Designing a minibinder against a PilT domain protein

The target is a PilT protein domain protein from Bacillota.

Target sequence: MIKVFDAYAVLCWMQEEPGASYIEDLMEKAEKGSLDIRISAINIGEVVYRLIKVGREQDAALFMSDVTRHVFPWKVMPATNARVWEAARLKGRYSISYADAFVLALANETRGEIVTRDPEILEACEHGGFTLDPFAKGDRF

Starting binder: SDAAAQRERNEALRRYLRQILKLVSKRLAYKLANGPSPDPKSITIPELRVVLAEVRRNLPDVEAALA

Backbone model:
Amino acid sequence: MIKVFDAYAVLCWMQEEPGASYIEDLMEKAEKGSLDIRISAINIGEVVYRLIKVGREQDAALFMSDVTRHVFPWKVMPATNARVWEAARLKGRYSISYADAFVLALANETRGEIVTRDPEILEACEHGGFTLDPFAKGDRF
Amino acid sequence: SDAAAQRERNEALRRYLRQILKLVSKRLAYKLANGPSPDPKSITIPELRVVLAEVRRNLPDVEAALA
């Protein structure tokens, strides 16, 4: 089973927002080898700049360090030319950011389930034949 | 900008460090329960030391956030 994380999933876990325990459980399964978690390097960068924009530069630096030291149980997928071109194609088809398009491109490549609650990605998935992880419809209490 | 904003940033930093410590602690517990008899090199004390070193470097802010 392959799961594709976006920046929403990472920030949700990092900030203990509603659903963070679900993300934690996915990461525990990946630690045990029963799940394969992938994230685009572009979406790693998105987490970094979103933290910087709200004045959390120290957190952003620690996060980048932890990614580089392989602290997280996910695979960081590089932005190869093929992935850039597929993301560009998807960006042209759907009303999503370019960073979101890398999430979709990775899901197409892996046939993985997308782990997000980003409204633009959810809308693209309704029309695009992508599979969403149950996190998308999870309890918001 | 003001003291309230700094407290909010400190709380966010504490939360991140807590999430990292929780992740690494669970990884260590899993390795201990599911590995062969522990070889000190196979149980990564260096991973824990890296996280602890970062906590120590930011200790005043972490202590304030944990209060």

All structures and changes in binding described here come from computation, not measurement.

1. With the binder edits Y16F, K26R, R27K and R49V, the first variant is predicted to bind far more weakly than the start. No reliable pose emerges. Phenylalanine lacks the hydroxyl with which Tyr16 hydrogen-bonds to target Asp66, and lysine may not reproduce Arg27's bonding to target Glu31 and Val71, but neither edit is tested alone.

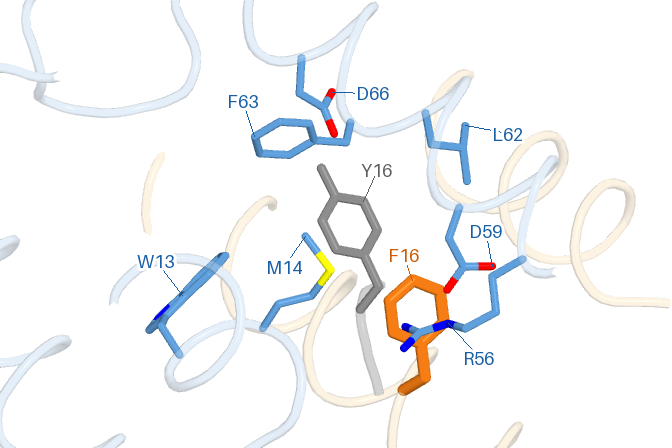
Y16F on the earlier pose near target Met14, Phe63 and Asp66, with the old side chain gray, the new one orange and target residues blue. In every panel, a dashed line is a polar contact in that particular model; the text goes by what most predictions agree on, which may be fewer bonds.

2. R18E, K26V and R27Q also give much weaker predicted binding, again without a dependable pose. All remove positive charges that pair with the target's Glu16, Glu24, Glu28 and Glu31, which probably suits this acidic surface poorly.

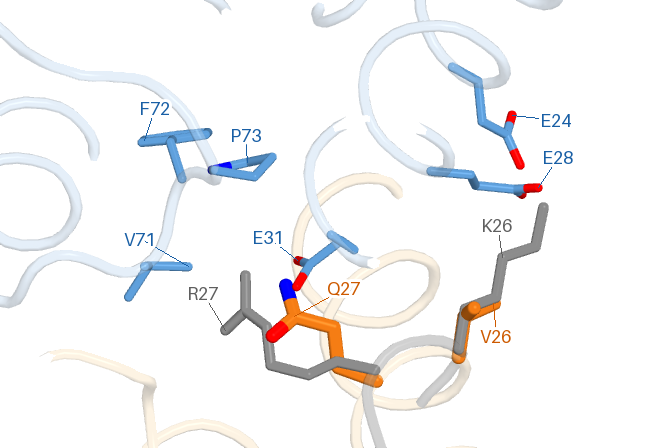
R27Q and K26V on the earlier pose, near target Glu24, Glu28 and Glu31.

3. The variant carrying A12G, L13Y and R18L is predicted to bind far more tightly and becomes the working design. Where Ala12 rested against target Arg56, Gly12 forms a backbone hydrogen bond to it. The larger Tyr13 keeps leucine's contacts with target Gln58 and Asp59 and also reaches Leu62. Leu18 gives up the salt bridge to target Glu16, so that pairing appears dispensable.

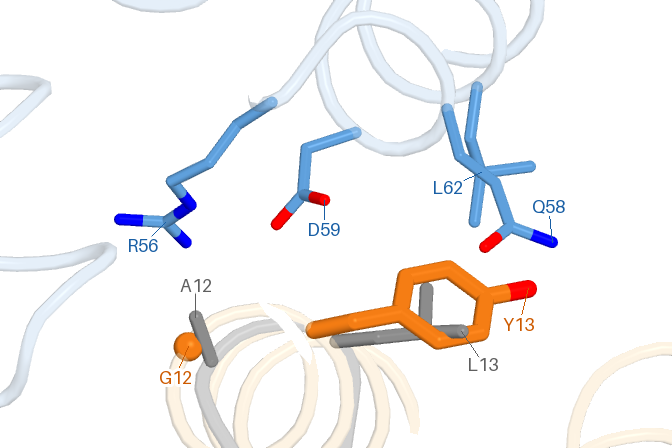
L13Y and A12G beside target Arg56, Gln58, Asp59 and Leu62.

4. Y16W, Y30Q and I43Q leave the binder predicted to bind much more weakly than the working design. Binder Trp16 still lies against target Met14, Leu62 and Phe63, but loses Trp13 and the Asp66 hydrogen bond. Gln30 lets go of target Lys32. Gln43 gains hydrogen bonds to the target backbone at Arg69 and His70, apparently too little to compensate.

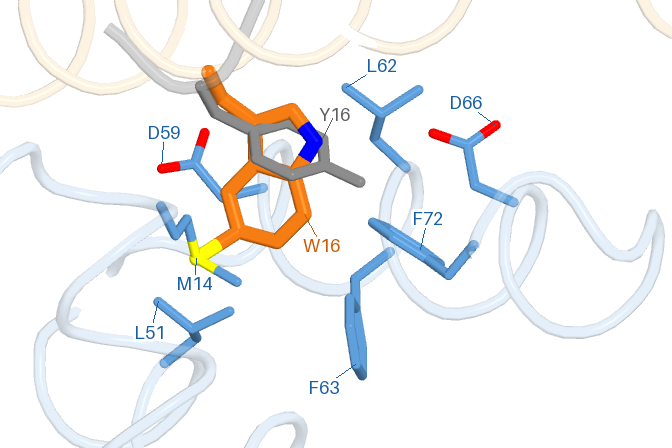
Y16W among target Met14, Leu62, Phe63 and Asp66.

5. Combining R9L, L23S and E54L sharply weakens predicted binding. Binder Leu23 sits against target Trp13, Val71 and Phe72, a hydrophobic patch that small, polar serine probably cannot cover. Leu54 trades a salt bridge with target Arg69 for contact with Val71, and Leu9 no longer reaches target Gly55.

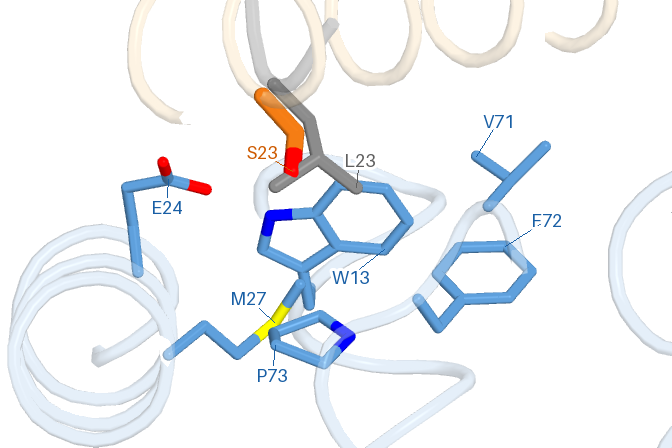
L23S near target Trp13, Met27, Val71 and Phe72.

6. With V24Y, K26Y, R27I and V50D, the binder is predicted to bind more weakly. Binder Tyr24 gains a hydrogen bond to target Asp66, while Tyr16 loses its own. The uncharged Tyr26 and Ile27 cannot keep the salt bridges to target Glu24, Glu28 and Glu31, and Ile27 also drops the hydrogen bonds to the target backbone at His70 and Val71.

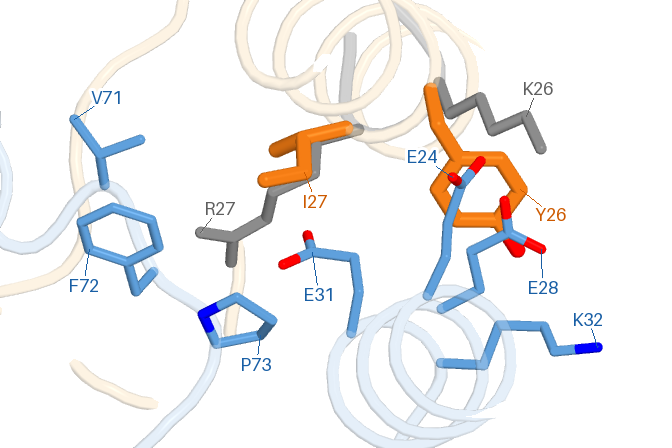
R27I and K26Y facing target Glu24, Glu28, Glu31 and Val71.

7. Weaker binding is predicted for I20V, L23M, R27S and K31D. Binder Met23 preserves leucine's contacts, but the shorter Val20 slips off target Phe72. Ser27 only grazes target Glu31, and Asp31 replaces a salt bridge to that same glutamate with a likely repulsion.

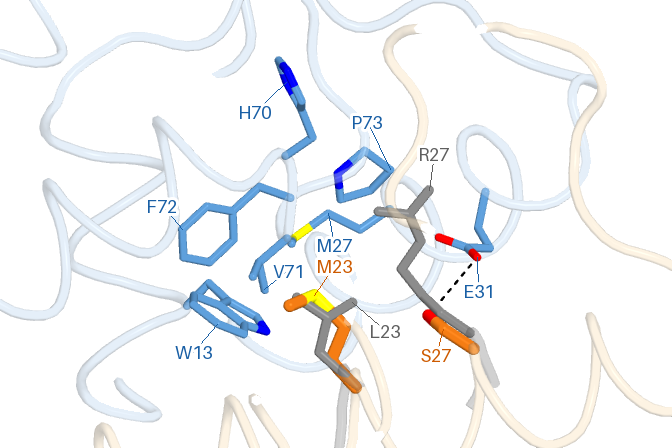
L23M and R27S near target Trp13, Glu31, Val71 and Phe72.

8. The I20D, L23K and E54Q variant is expected to bind far more weakly, and its placement is uncertain. It puts charges where binder Ile20 and Leu23 cover target Trp13 and Phe72, and burying a charge is usually costly. It also removes the acidic partner of target Arg69.

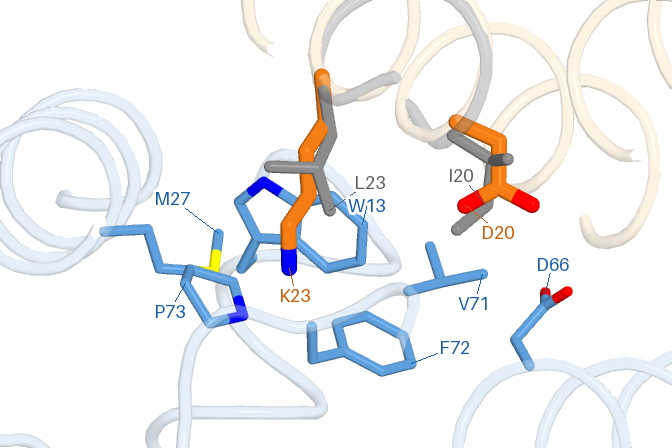
L23K and I20D on the earlier pose, near target Trp13, Asp66 and Phe72.

9. Y13H, I20L, K31R and K41E yield a variant that is predicted to bind more tightly, and it takes over as the working design. Binder His13 gives up target Leu62 but hydrogen-bonds to Asp59. Leu20 keeps target Phe72 and exchanges Trp13 for Leu62 and Asp66. Arg31 retains the salt bridge to target Glu31 and adds a hydrogen bond to its backbone. Glu41, like the lysine before it, merely brushes target His70. The gain belongs to the edits as a set.

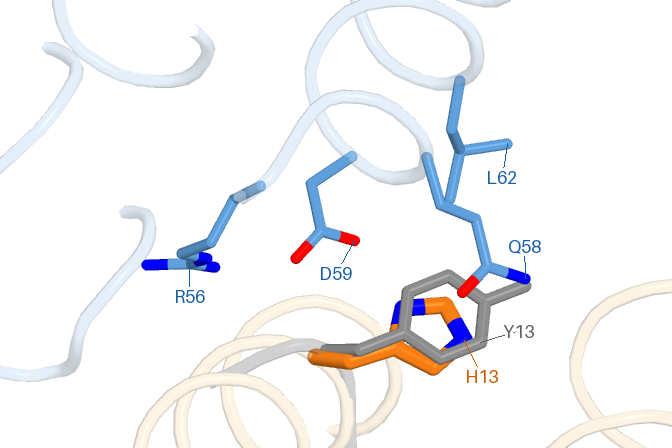
Y13H beside target Gln58, Asp59 and Leu62.

10. Y16L, K26L, R27F and E41R are predicted to weaken binding greatly, leaving no credible pose. Hydrophobic side chains replace the binder residues that bond to target Asp66, Glu24 and Glu31, plausibly leaving those acids without partners.

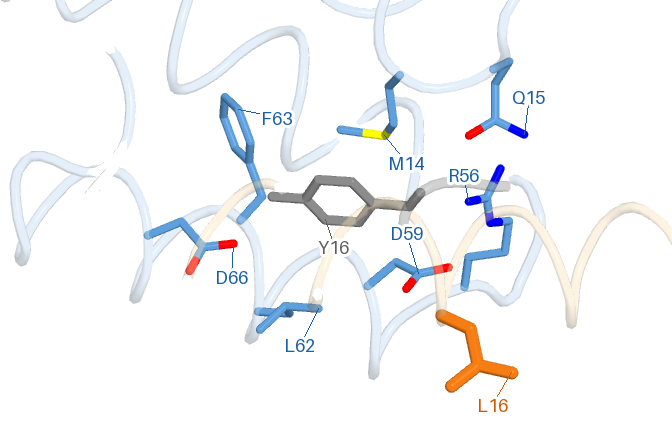
Y16L on the earlier pose, near target Met14, Leu62, Phe63 and Asp66.

11. For L17M, L20F and K26L, the prediction is much weaker binding. Binder Met17 makes fuller contact with target Leu62, but Phe20 loses both Leu62 and Phe72 and meets Val71 instead, suggesting that the ring fits poorly. Leu26 forfeits the salt bridge to target Glu24.

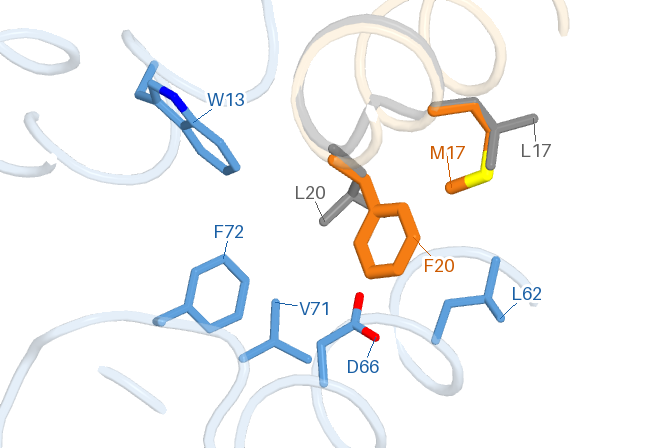
L20F and L17M near target Leu62, Asp66, Val71 and Phe72.

12. With L17F, Q19N and L23E, the variant is predicted to bind far more weakly. Binder Asn19, a carbon shorter than glutamine, loses the hydrogen bond to target Trp13's backbone, along with contact to Met14 and Glu16. The charged Glu23 leaves target Trp13 and Phe72 for Met27. Phe17 does settle against target Leu62, but Leu20 loses that contact.

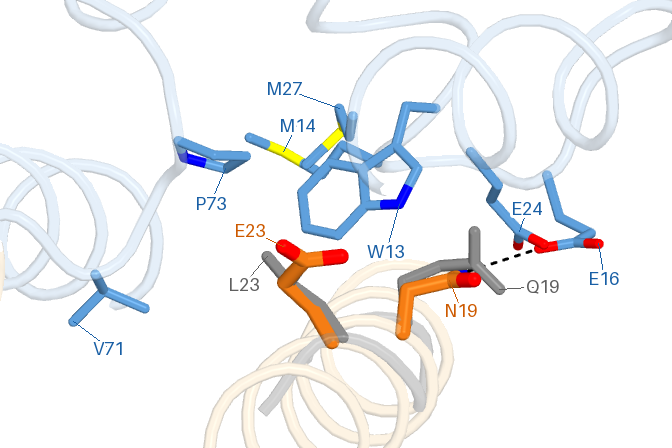
Q19N and L23E near target Trp13, Met14, Glu16 and Met27.

13. Y16F, L20S, K22Y and Y30F bring a large drop in predicted binding. The binder shifts, and none of the new residues holds a steady contact. Losing Tyr16's hydroxyl, Leu20's hydrophobic bulk and Lys22's salt bridge to target Glu24 may together unseat the first helix.

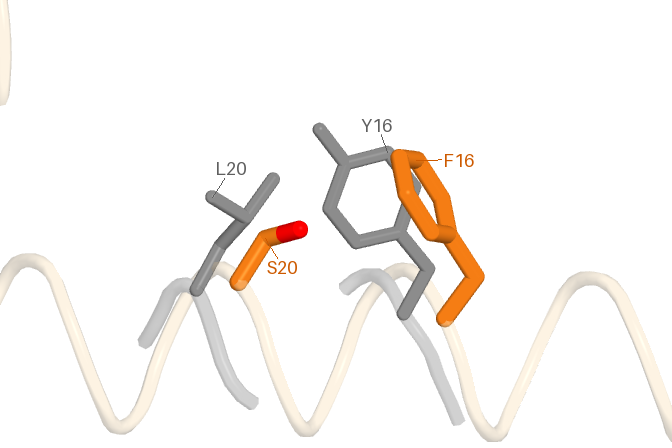
Y16F and L20S with the old binder laid onto the new pose, and no target residue near enough to draw.

14. The variant with R9Y, R15K, L17F and L20F is predicted to bind much more weakly. Binder Tyr9 adds a hydrogen bond to target Gln58, Lys15 stays against target Gln15, and Phe17 finds no lasting partner. Phe20 again loses target Leu62, while binder Tyr16 parts from Phe72. Crowding is possible, though these modest changes do not fully explain so large a drop.

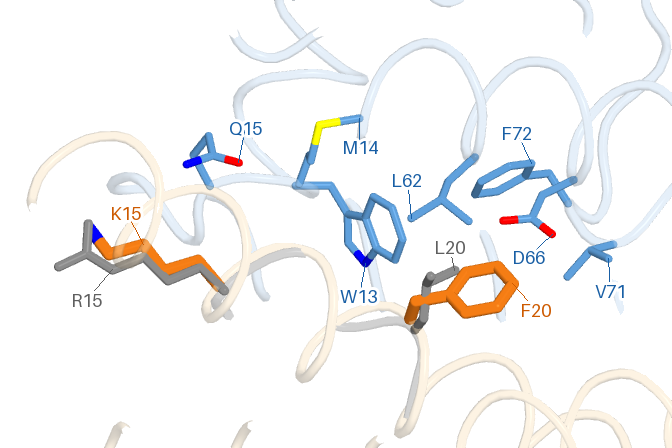
L20F and R15K near target Gln15, Leu62, Asp66 and Phe72.

15. Y16L, R31H, E41H and V51D produce a binder that is predicted to bind more weakly. Leu16 keeps target Met14, Asp59 and Leu62, but loses the aromatic Trp13, Phe63 and Phe72 and the bond to Asp66. His31 offers target Glu31 a hydrogen bond in place of a salt bridge. Asp51 takes over target Arg69 from binder Glu54, but sits near the like-charged target Asp66.

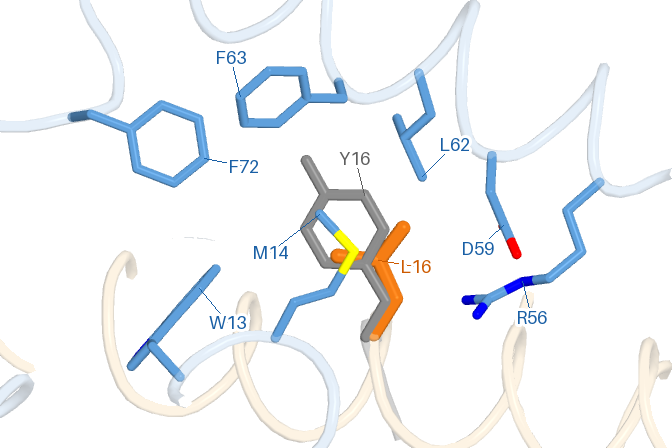
Y16L among target Trp13, Met14, Leu62, Phe63 and Phe72.

16. H13N, R15H and E54M lead to far weaker predicted binding. Binder Asn13 keeps the hydrogen bond to target Asp59 but loses Gln58, so that bond alone seems insufficient. His15 only skims target Gln15, and Met54 abandons the salt bridge to target Arg69. Binder Arg27 also loses its hold on target His70 and Pro73.

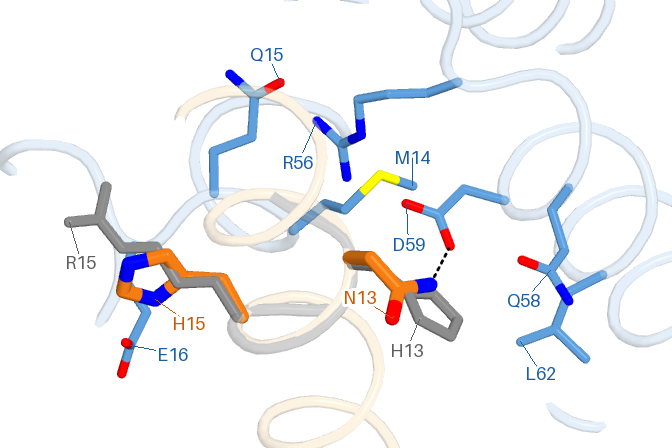
H13N and R15H near target Gln15, Glu16, Gln58 and Asp59.

The best design is variant 9, which differs from the start by A12G, L13H, R18L, I20L, K31R and K41E. It is predicted to bind far more tightly than the start, with a confidently modelled interface.

Final binder: SDAAAQRERNEGHRRYLLQLLKLVSKRLAYRLANGPSPDPESITIPELRVVLAEVRRNLPDVEAALA

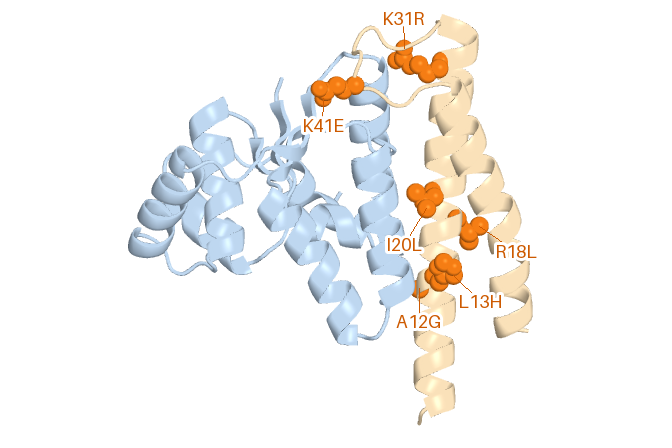
The final complex, with the target pale blue, the binder pale orange and side chains that differ from the start as orange spheres.

Because edits always come in groups, preferences at single positions are inferences. The predictions favor a first helix with a hydrophobic center. Binder Tyr16 lies among target Trp13, Met14, Leu62, Phe63 and Phe72 while bonding to Asp66, and every variant replacing it fares worse. Leucines at binder positions 20 and 23 extend that center, and Gln19 reaches the backbone of target Trp13.

Around this center, the predictions favor complementary polar groups. Binder Gly12 and His13 suit target Arg56, Gln58 and Asp59. Positive side chains at binder positions 22, 26, 27 and 31, notably Arg27, match target Glu24 and Glu31, while Glu54 on the second helix pairs with target Arg69. They disfavor small or charged residues at binder positions 20 and 23, phenylalanine at 20, and neutral or acidic replacements facing the target's Glu24 and Glu31.